# Designing a nanobody against anaerobic ribonucleoside-triphosphate reductase-activating protein

Target, the bacterial anaerobic ribonucleoside-triphosphate reductase-activating protein: MHYIGLSTCDTANGPGVRVSLFCSGCTLHCKGCFNPESWDFEAGKPFTDETLATLVKELEEPYVEGLSLLGGDPLEPRNESEVLRIVKTVREKFGSSKSIWLWTGRKHEKVADSPVLEYVDVLVDGPFIEHLKVKEKGVWYGSSNQRVIRLADVRKDAPCGE

Starting nanobody, numbered sequentially along its chain: EVQLVESGGGLVQPGGSLRLSCAASGFTSDFKVAAWFRQAPGKEREGVSGILLAIGWTYYADSVKGRFTISSDNAKNTVYLQMNSLRPEDTAVYYCARSYYSGHGAGGEGAMDYWGKGTLVTVSS

The predicted pose of the binder on its target:
């Protein structure tokens, strides 16, 4: 897996101060995507064990509220195994004390079986749709079709015995 | 109110260089994306370059790669476009834009929240 950037003090992508990993690679190719060069799965830098160690170290800071996963699409099949390793490592070390937020251009219903989502607290789903663009500050999405889904709430609503 | 003010446009000879600046003011939240667009006479406005401010990731239109460089000075809330090896086809009104959105589909014209009024660049001998 590659990534186009890692911010250790991001105040813009999720609540509080976050460590934000901007993954490379996207097959959705949304119209008006901020950076079509980031669609390349080899864009930016390779994600290594050293990168993971840095991410974990920065999450240890008391002022950091959690991890944000965005960029291309973290749930691309080519990214998913490394993203799973990241979220498992973070959850194992920090429990619930650091939140995990993830942005995907896919609808939750299309990715519900991803093992990554067992470790994610909040999913921001859906493609960007230009004519539905919102200008509202304090929302974590760009167009009104996108959703902020608290995954613990979805699990609570599941029918018993499934 | 948010204002974006471009400066640094003008007349320059082919092969010359020019540096555009775009200062942002009147905002209460940090922008996530800054970009430059241009519109030549009789043509549609097109993307030139952009930057993802949180991580410094930059992108360029194919027509300007290797000649133009976008940069930011976050302490001054200013974004720059260094234009080298200018050609007559670079003649256009150049606009800066900013967005509060950096997710999927961000960075394009339709994703921009605020626009400057533009600065004219003319490349002619």
């Amino acid at each position: 897996m590659h990534y186009i950037g890692l911010s250790t003090c991001d105040t813009a992508n999720g609540p509080g101060v976050r460590v934000s990993l901007f993954c490379s690679g996207c097959t959705l190719h949304c119209k008006g995507c901020f950076n079509p060069e980031s669609w390349d799965f080899e864009a930016g830098k390779p994600f290594t064990d050293e990168t993971l160690a840095t991410l974990v170290k920065e999450l240890e800071e008391p002022y950091v509220e959690g991890l944000s996963l965005l960029g291309g699409d973290p749930l691309e099949p080519r990214n998913e195994s490394e993203v799973l390793r990241i979220v498992k490592t973070v959850r194992e070390k920090f429990g619930s004390s650091k939140s995990i937020w993830l942005w995907t251009g896919r609808k939750h219903e299309k990715v519900a079986d991803s093992p990554v989502l067992e470790y994610v607290d909040v999913l921001v789903d859906g493609p960007f749709i230009e004519h539905l663009k919102v200008k509202e500050k304090g929302v974590w999405y760009g167009s009104s079709n996108q959703r902020v889904i608290r995954l613990a709430d979805v699990r609570k609503d599941a029918p018993c015995g499934e | 109110e948010v204002q974006l003010v471009e400066s640094g446009g003008g007349l320059v000879q082919p092969g010359g260089s020019l540096r555009l600046s775009c200062a942002a003011s009147g905002f209460t939240s940090d922008f996530k994306v800054a970009a430059w667009f241009r519109q030549a006479p009789g043509k549609e406005r097109e993307g030139v370059s952009g930057i993802l401010l949180a991580i410094g990731w930059t992108y360029y239109a194919d027509s300007v790669k290797g000649r133009f460089t976008i940069s930011s000075d976050n302490a001054k809330n200013t974004v720059y476009l260094q234009m080298n090896s200018l050609r007559p086809e670079d003649t256009a009104v150049y606009y800066c834009a900013r967005s509060y959105y950096s997710g999927h589909g961000a960075g394009g014209e339709g994703a921009m929240d605020y626009w400057g009024k533009g600065t004219l660049v003319t490349v002619s001998s």

All structures and binding changes here are computed predictions, not experimental observations.

## Candidate 1: G107→R

Problem: Is predicted binding impaired by G107→R in the binder's CDR3?

Solution: No, it's preserved. Glycine only grazes target F34, while arginine rests against target N35. Elsewhere, the binder gains packing on target F34 and F128 but loses a hydrogen bond to the backbone of target G105, changes that may cancel out. The starting design remains the baseline.

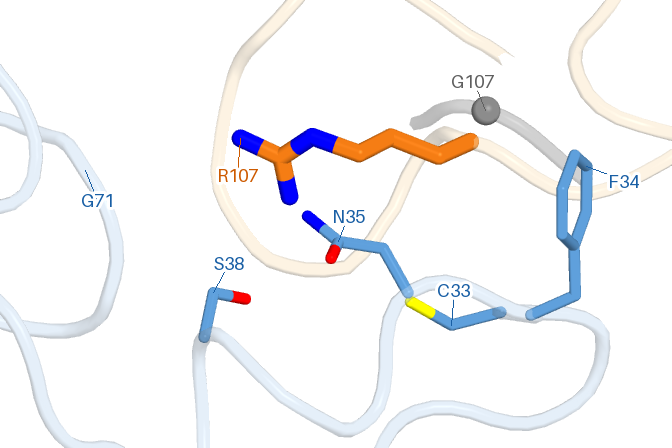
G107→R, with the old residue in gray, the new one in orange and target residues, including F34 and N35, in blue. Throughout, dashed lines are the polar contacts of just the one model drawn; some don't hold up in repeat predictions, and the text doesn't count them.

## Candidate 2: A54→V

Problem: Can the CDR2 variant A54→V out-bind the baseline?

Solution: Yes, it is predicted to. Alanine contacts only target F22, whereas valine also reaches target D10. Its two extra methyl groups probably fill spare room beside the aromatic ring. V54 joins the baseline.

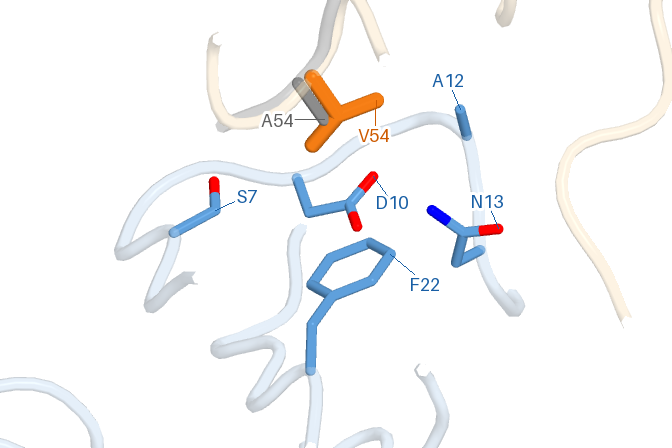
A54→V beside target D10 and F22.

## Candidate 3: Y101→W

Problem: Does binding survive Y101→W in CDR3 intact?

Solution: Yes, and it is predicted to improve. Tryptophan keeps tyrosine's packing against target F128, Y141 and G142 and extends it to target W103 and Q146. The larger ring system seems to suit this aromatic patch, although binder H104 loses contact with target T104. W101 is carried forward.

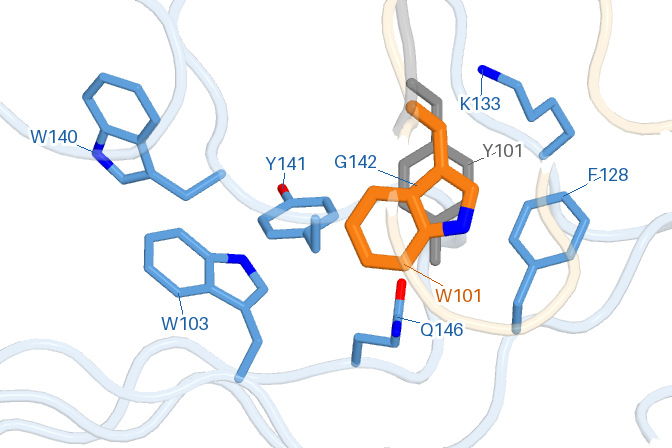
Y101→W among target W103, F128, Y141, G142 and Q146.

## Candidate 4: D113→W

Problem: Is binding impaired by D113→W in CDR3?

Solution: Yes, predicted binding falls sharply. Aspartate forms a salt bridge with target K133, and both touches target K135 and hydrogen-bonds to it through the binder backbone. Tryptophan merely lies against target K133 and V134, and binder T28 loses its hydrogen bond to target K137. Here the packing apparently cannot repay the lost polar contacts, and the baseline keeps D113.

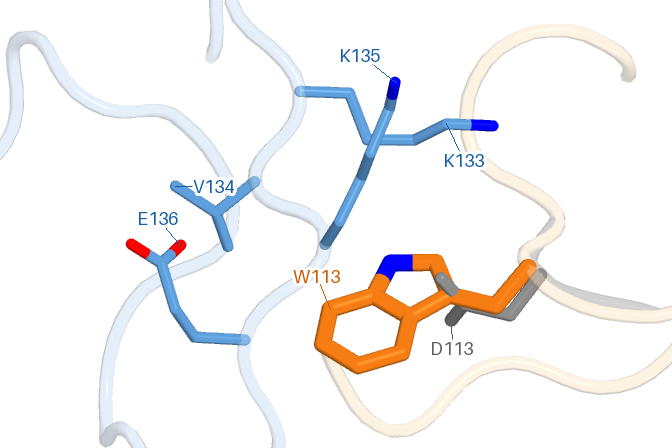
D113→W next to target K133, V134 and K135.

## Candidate 5: A106→S

Problem: Can the CDR3 variant A106→S out-bind the baseline?

Solution: No, the prediction is a tie. Alanine brushes target C33, F34 and N35. Serine hydrogen-bonds to target F34, but backbone to backbone, without using its hydroxyl. Binder W57 gains a hydrogen bond to target N35 while binder S102 loses one to target N13. The mutation is not kept.

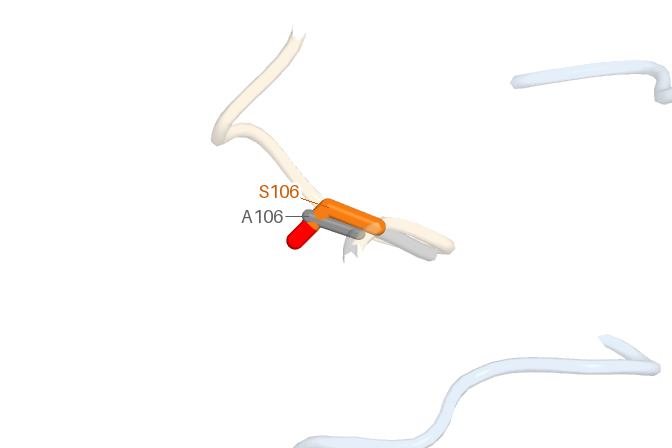
A106→S, with no target residue near enough to be drawn.

## Candidate 6: S102→E, H104→P and D113→W

Problem: Does binding survive the CDR3 mutations S102→E, H104→P and D113→W intact?

Solution: Yes, and modelled binding improves. Glutamate retains serine's hydrogen bond to target N13 and adds contact with target F22. Proline trades histidine's contacts with target C30 and G105 for target C26, W39 and G72. Tryptophan gives up the salt bridge but now nestles against target F128, K133, K135 and G142, hydrogen-bonding to the backbone of target V134. Other binder residues gain hydrogen bonds to target N13, S38 and K133, though the one to target K137 disappears.

Since D113→W alone does so poorly, its effect seems to depend on its partners, perhaps because proline reshapes the loop. No single mutation can take the credit, and all three enter the baseline.

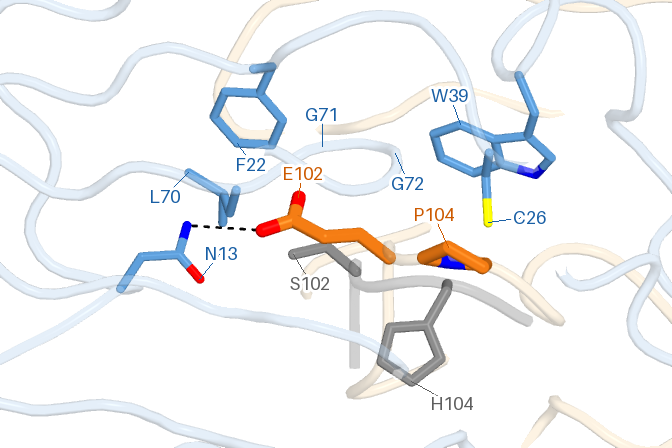
H104→P and S102→E with target N13, F22, C26, W39 and G72.

## Candidate 7: E102→R, G103→D and Y114→W

Problem: Is binding impaired by E102→R, G103→D and Y114→W in CDR3?

Solution: Yes, severely, according to the prediction. Arginine abandons glutamate's partners, target N13 and F22, for target W103 and W140. Aspartate, like the glycine before it, hardly meets the target, and binder position 114 has no stable contact either way. The binder shifts, losing further hydrogen bonds to target N13 and S38. The charge reversal may contribute, but it is not tested alone. The baseline stands.

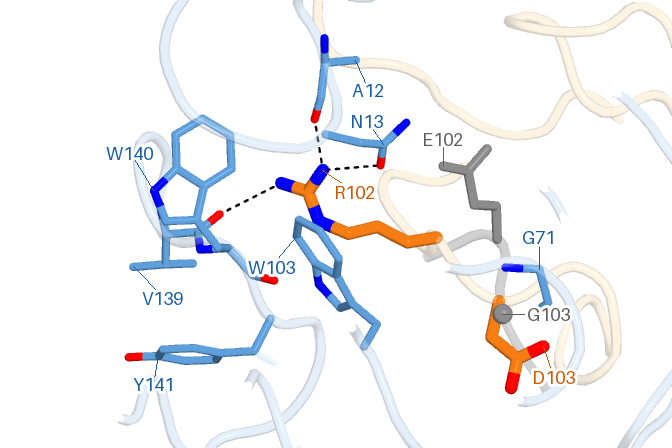
E102→R and G103→D with target N13, G71, W103 and W140.

## Candidate 8: S29→L, I55→A and G103→V

Problem: Can a variant with S29→L in CDR1, I55→A in CDR2 and G103→V in CDR3 out-bind the baseline?

Solution: No, it is predicted to fall far short. It cannot be placed reliably on the target, so its contacts are unknown. In the baseline, binder I55 sits against target I4, G5 and F22, while binder S29 and G103 touch little or nothing. Trimming the isoleucine or restricting the flexible glycine position could each be costly. None of the mutations is kept.

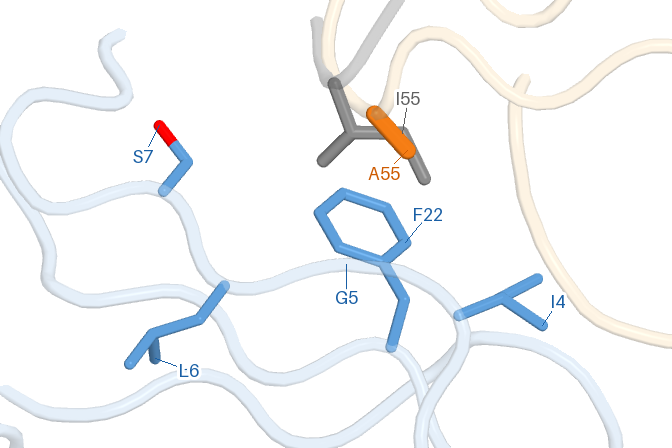
I55→A with target I4, G5 and F22.

## Candidate 9: I55→N

Problem: Does binding survive I55→N in CDR2 intact?

Solution: No, computed binding weakens greatly. Asparagine only skims target I4, G5 and F22, where isoleucine fits closely. Neighbouring binder residues V54 and W57 lose contacts too, and binder E102 ends up near the like-charged target D10. A polar amide appears ill suited to this hydrophobic strand surface, so I55 stays.

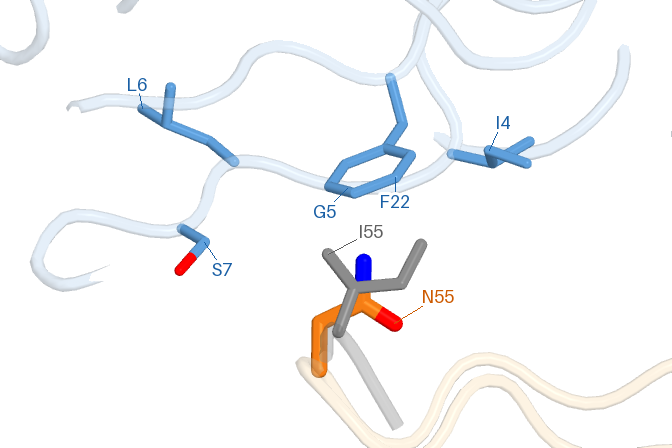
I55→N facing target I4, G5 and F22.

## Candidate 10: W57→F, G103→Y and G107→E

Problem: Is binding impaired by W57→F in CDR2 with G103→Y and G107→E in CDR3?

Solution: Yes, it is expected to weaken. Phenylalanine still touches target I4 and S38, but loses target G44 and, lacking tryptophan's ring NH, the hydrogen bond to S38. Where the glycines make only faint contact, tyrosine meets target C26 and L28, and glutamate meets target C33 and hydrogen-bonds to target W39. With gains alongside losses, the contacts do not settle the cause. The baseline is unchanged.

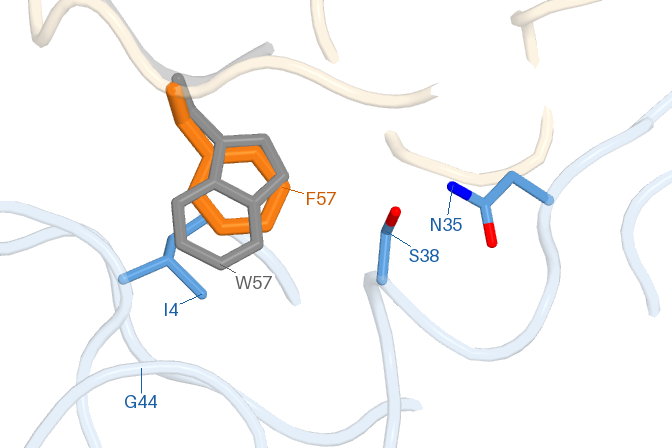
W57→F near target I4, N35, S38 and G44.

## Candidate 11: G105→E

Problem: Can the CDR3 variant G105→E out-bind the baseline?

Solution: No, their predicted binding is about equal. Glycine lightly touches target C30, C33, F128 and E130. Glutamate leans on target F128 and hydrogen-bonds to its backbone, but binder A61 loses contact with target F34, possibly offsetting the gain. The glycine stays.

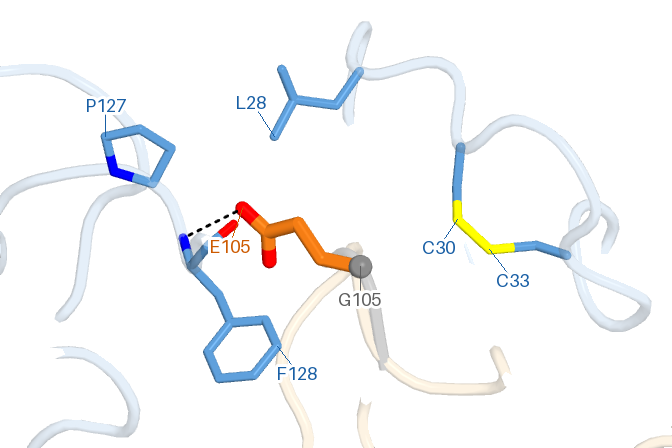
G105→E alongside target C30, C33 and F128.

## Candidate 12: G103→T, P104→W and G108→I

Problem: Does binding survive G103→T, P104→W and G108→I in CDR3 intact?

Solution: No, it is predicted to weaken drastically, and no trustworthy bound arrangement emerges. In the baseline, proline fits against target C26, W39 and G72, while both glycines just skirt the surface. Three bulkier residues may crowd or distort the loop, though there are no new contacts to confirm this. All three are dropped.

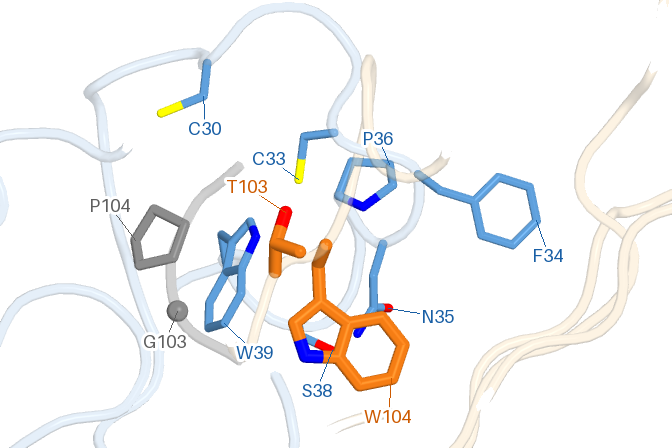
P104→W and G103→T, overlaid on the baseline's pose, near target C33, F34 and W39.

## Candidate 13: G107→A

Problem: Is binding impaired by G107→A in CDR3?

Solution: No, modelled binding is preserved. Alanine turns glycine's glancing contact with target F34 into packing against target F34 and N35, while binder W113 loses contact with target K135. As with arginine, there seems to be room for a side chain but little reward. The baseline keeps G107.

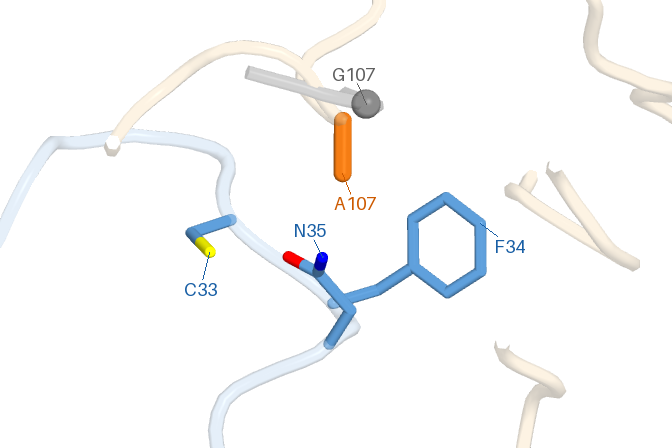
G107→A beside target C33, F34 and N35.

## Candidate 14: L52→N, P104→W and Y114→L

Problem: Can a variant with L52→N in CDR2 and P104→W and Y114→L in CDR3 out-bind the baseline?

Solution: No, its computed binding falls far short. Tryptophan leaves proline's site at target C26, W39 and G72 for target W103, T104 and G105. Binder position 52 remains marginal, and 114 still has no lasting contact. The binder shifts, and its V54, W57 and A61 all lose interactions. Bulk at 104 is a plausible cause, shared with candidate 12 but never isolated. The baseline holds.

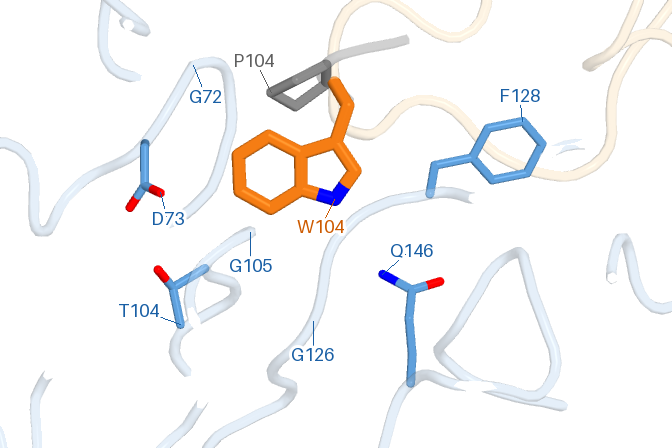
P104→W with target G72, T104 and G105.

## Candidate 15: S29→N

Problem: Does binding survive S29→N in CDR1 intact?

Solution: Yes, it is predicted to stay about the same. Serine has no regular partner, whereas the longer asparagine reaches target K137. Binder W57 meanwhile loses its packing against target S38, perhaps an even trade. The mutation is not adopted.

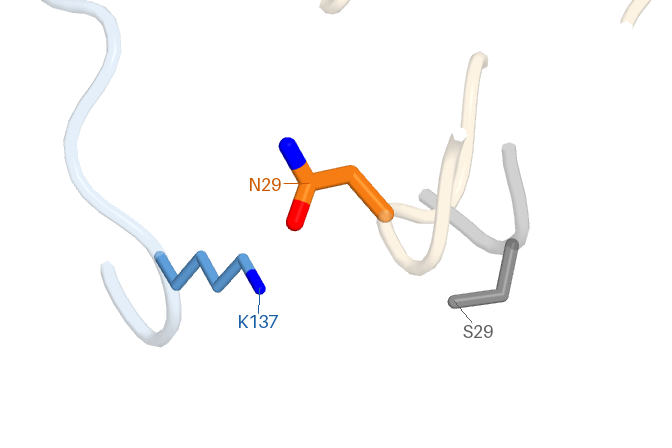
S29→N near target K137, with the old binder overlaid on the new pose.

## What this target wants from a binder

The best design is candidate 6, which carries A54→V, Y101→W, S102→E, H104→P and D113→W and is predicted to bind far better than the start.

Final sequence: EVQLVESGGGLVQPGGSLRLSCAASGFTSDFKVAAWFRQAPGKEREGVSGILLVIGWTYYADSVKGRFTISSDNAKNTVYLQMNSLRPEDTAVYYCARSYWEGPGAGGEGAMWYWGKGTLVTVSS

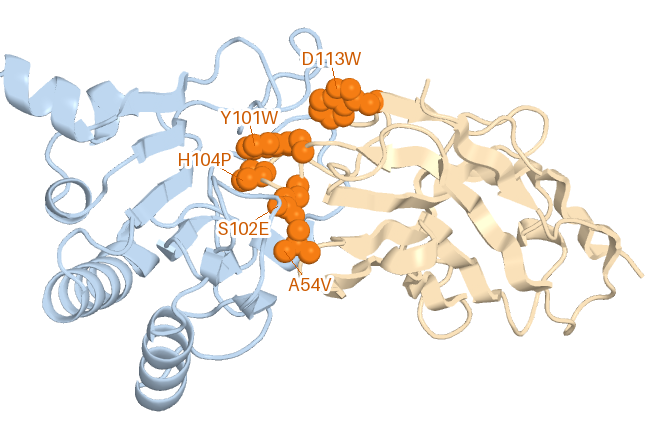
The whole final complex, with the target in pale blue, the binder in pale orange and side chains that differ from the start as orange spheres.

In CDR2, the predictions favor hydrophobic side chains over target I4, G5 and F22: valine at binder position 54, isoleucine at 55 and tryptophan at 57, which also hydrogen-bonds to target S38.

In CDR3, they favor a large aromatic at 101 against target W103, F128 and Y141. Binder E102, P104 and W113 are favored as a set, supplying a hydrogen bond to target N13, a compact ring beside target W39 and broad packing around target K133. Unmutated binder residues complete the modelled interface, including K32 at target A12 and N13, Y59 at target F34 and N35, and K65 in a salt bridge with target E37.

The single mutations tried at binder positions 29, 105, 106 and 107 add contacts without a predicted gain. The predictions argue against polar asparagine at 55 and against D113→W on its own. More tentatively, because these changes occur only in combinations, they also favor keeping glycine at 103 and avoiding arginine at 102 and tryptophan at 104.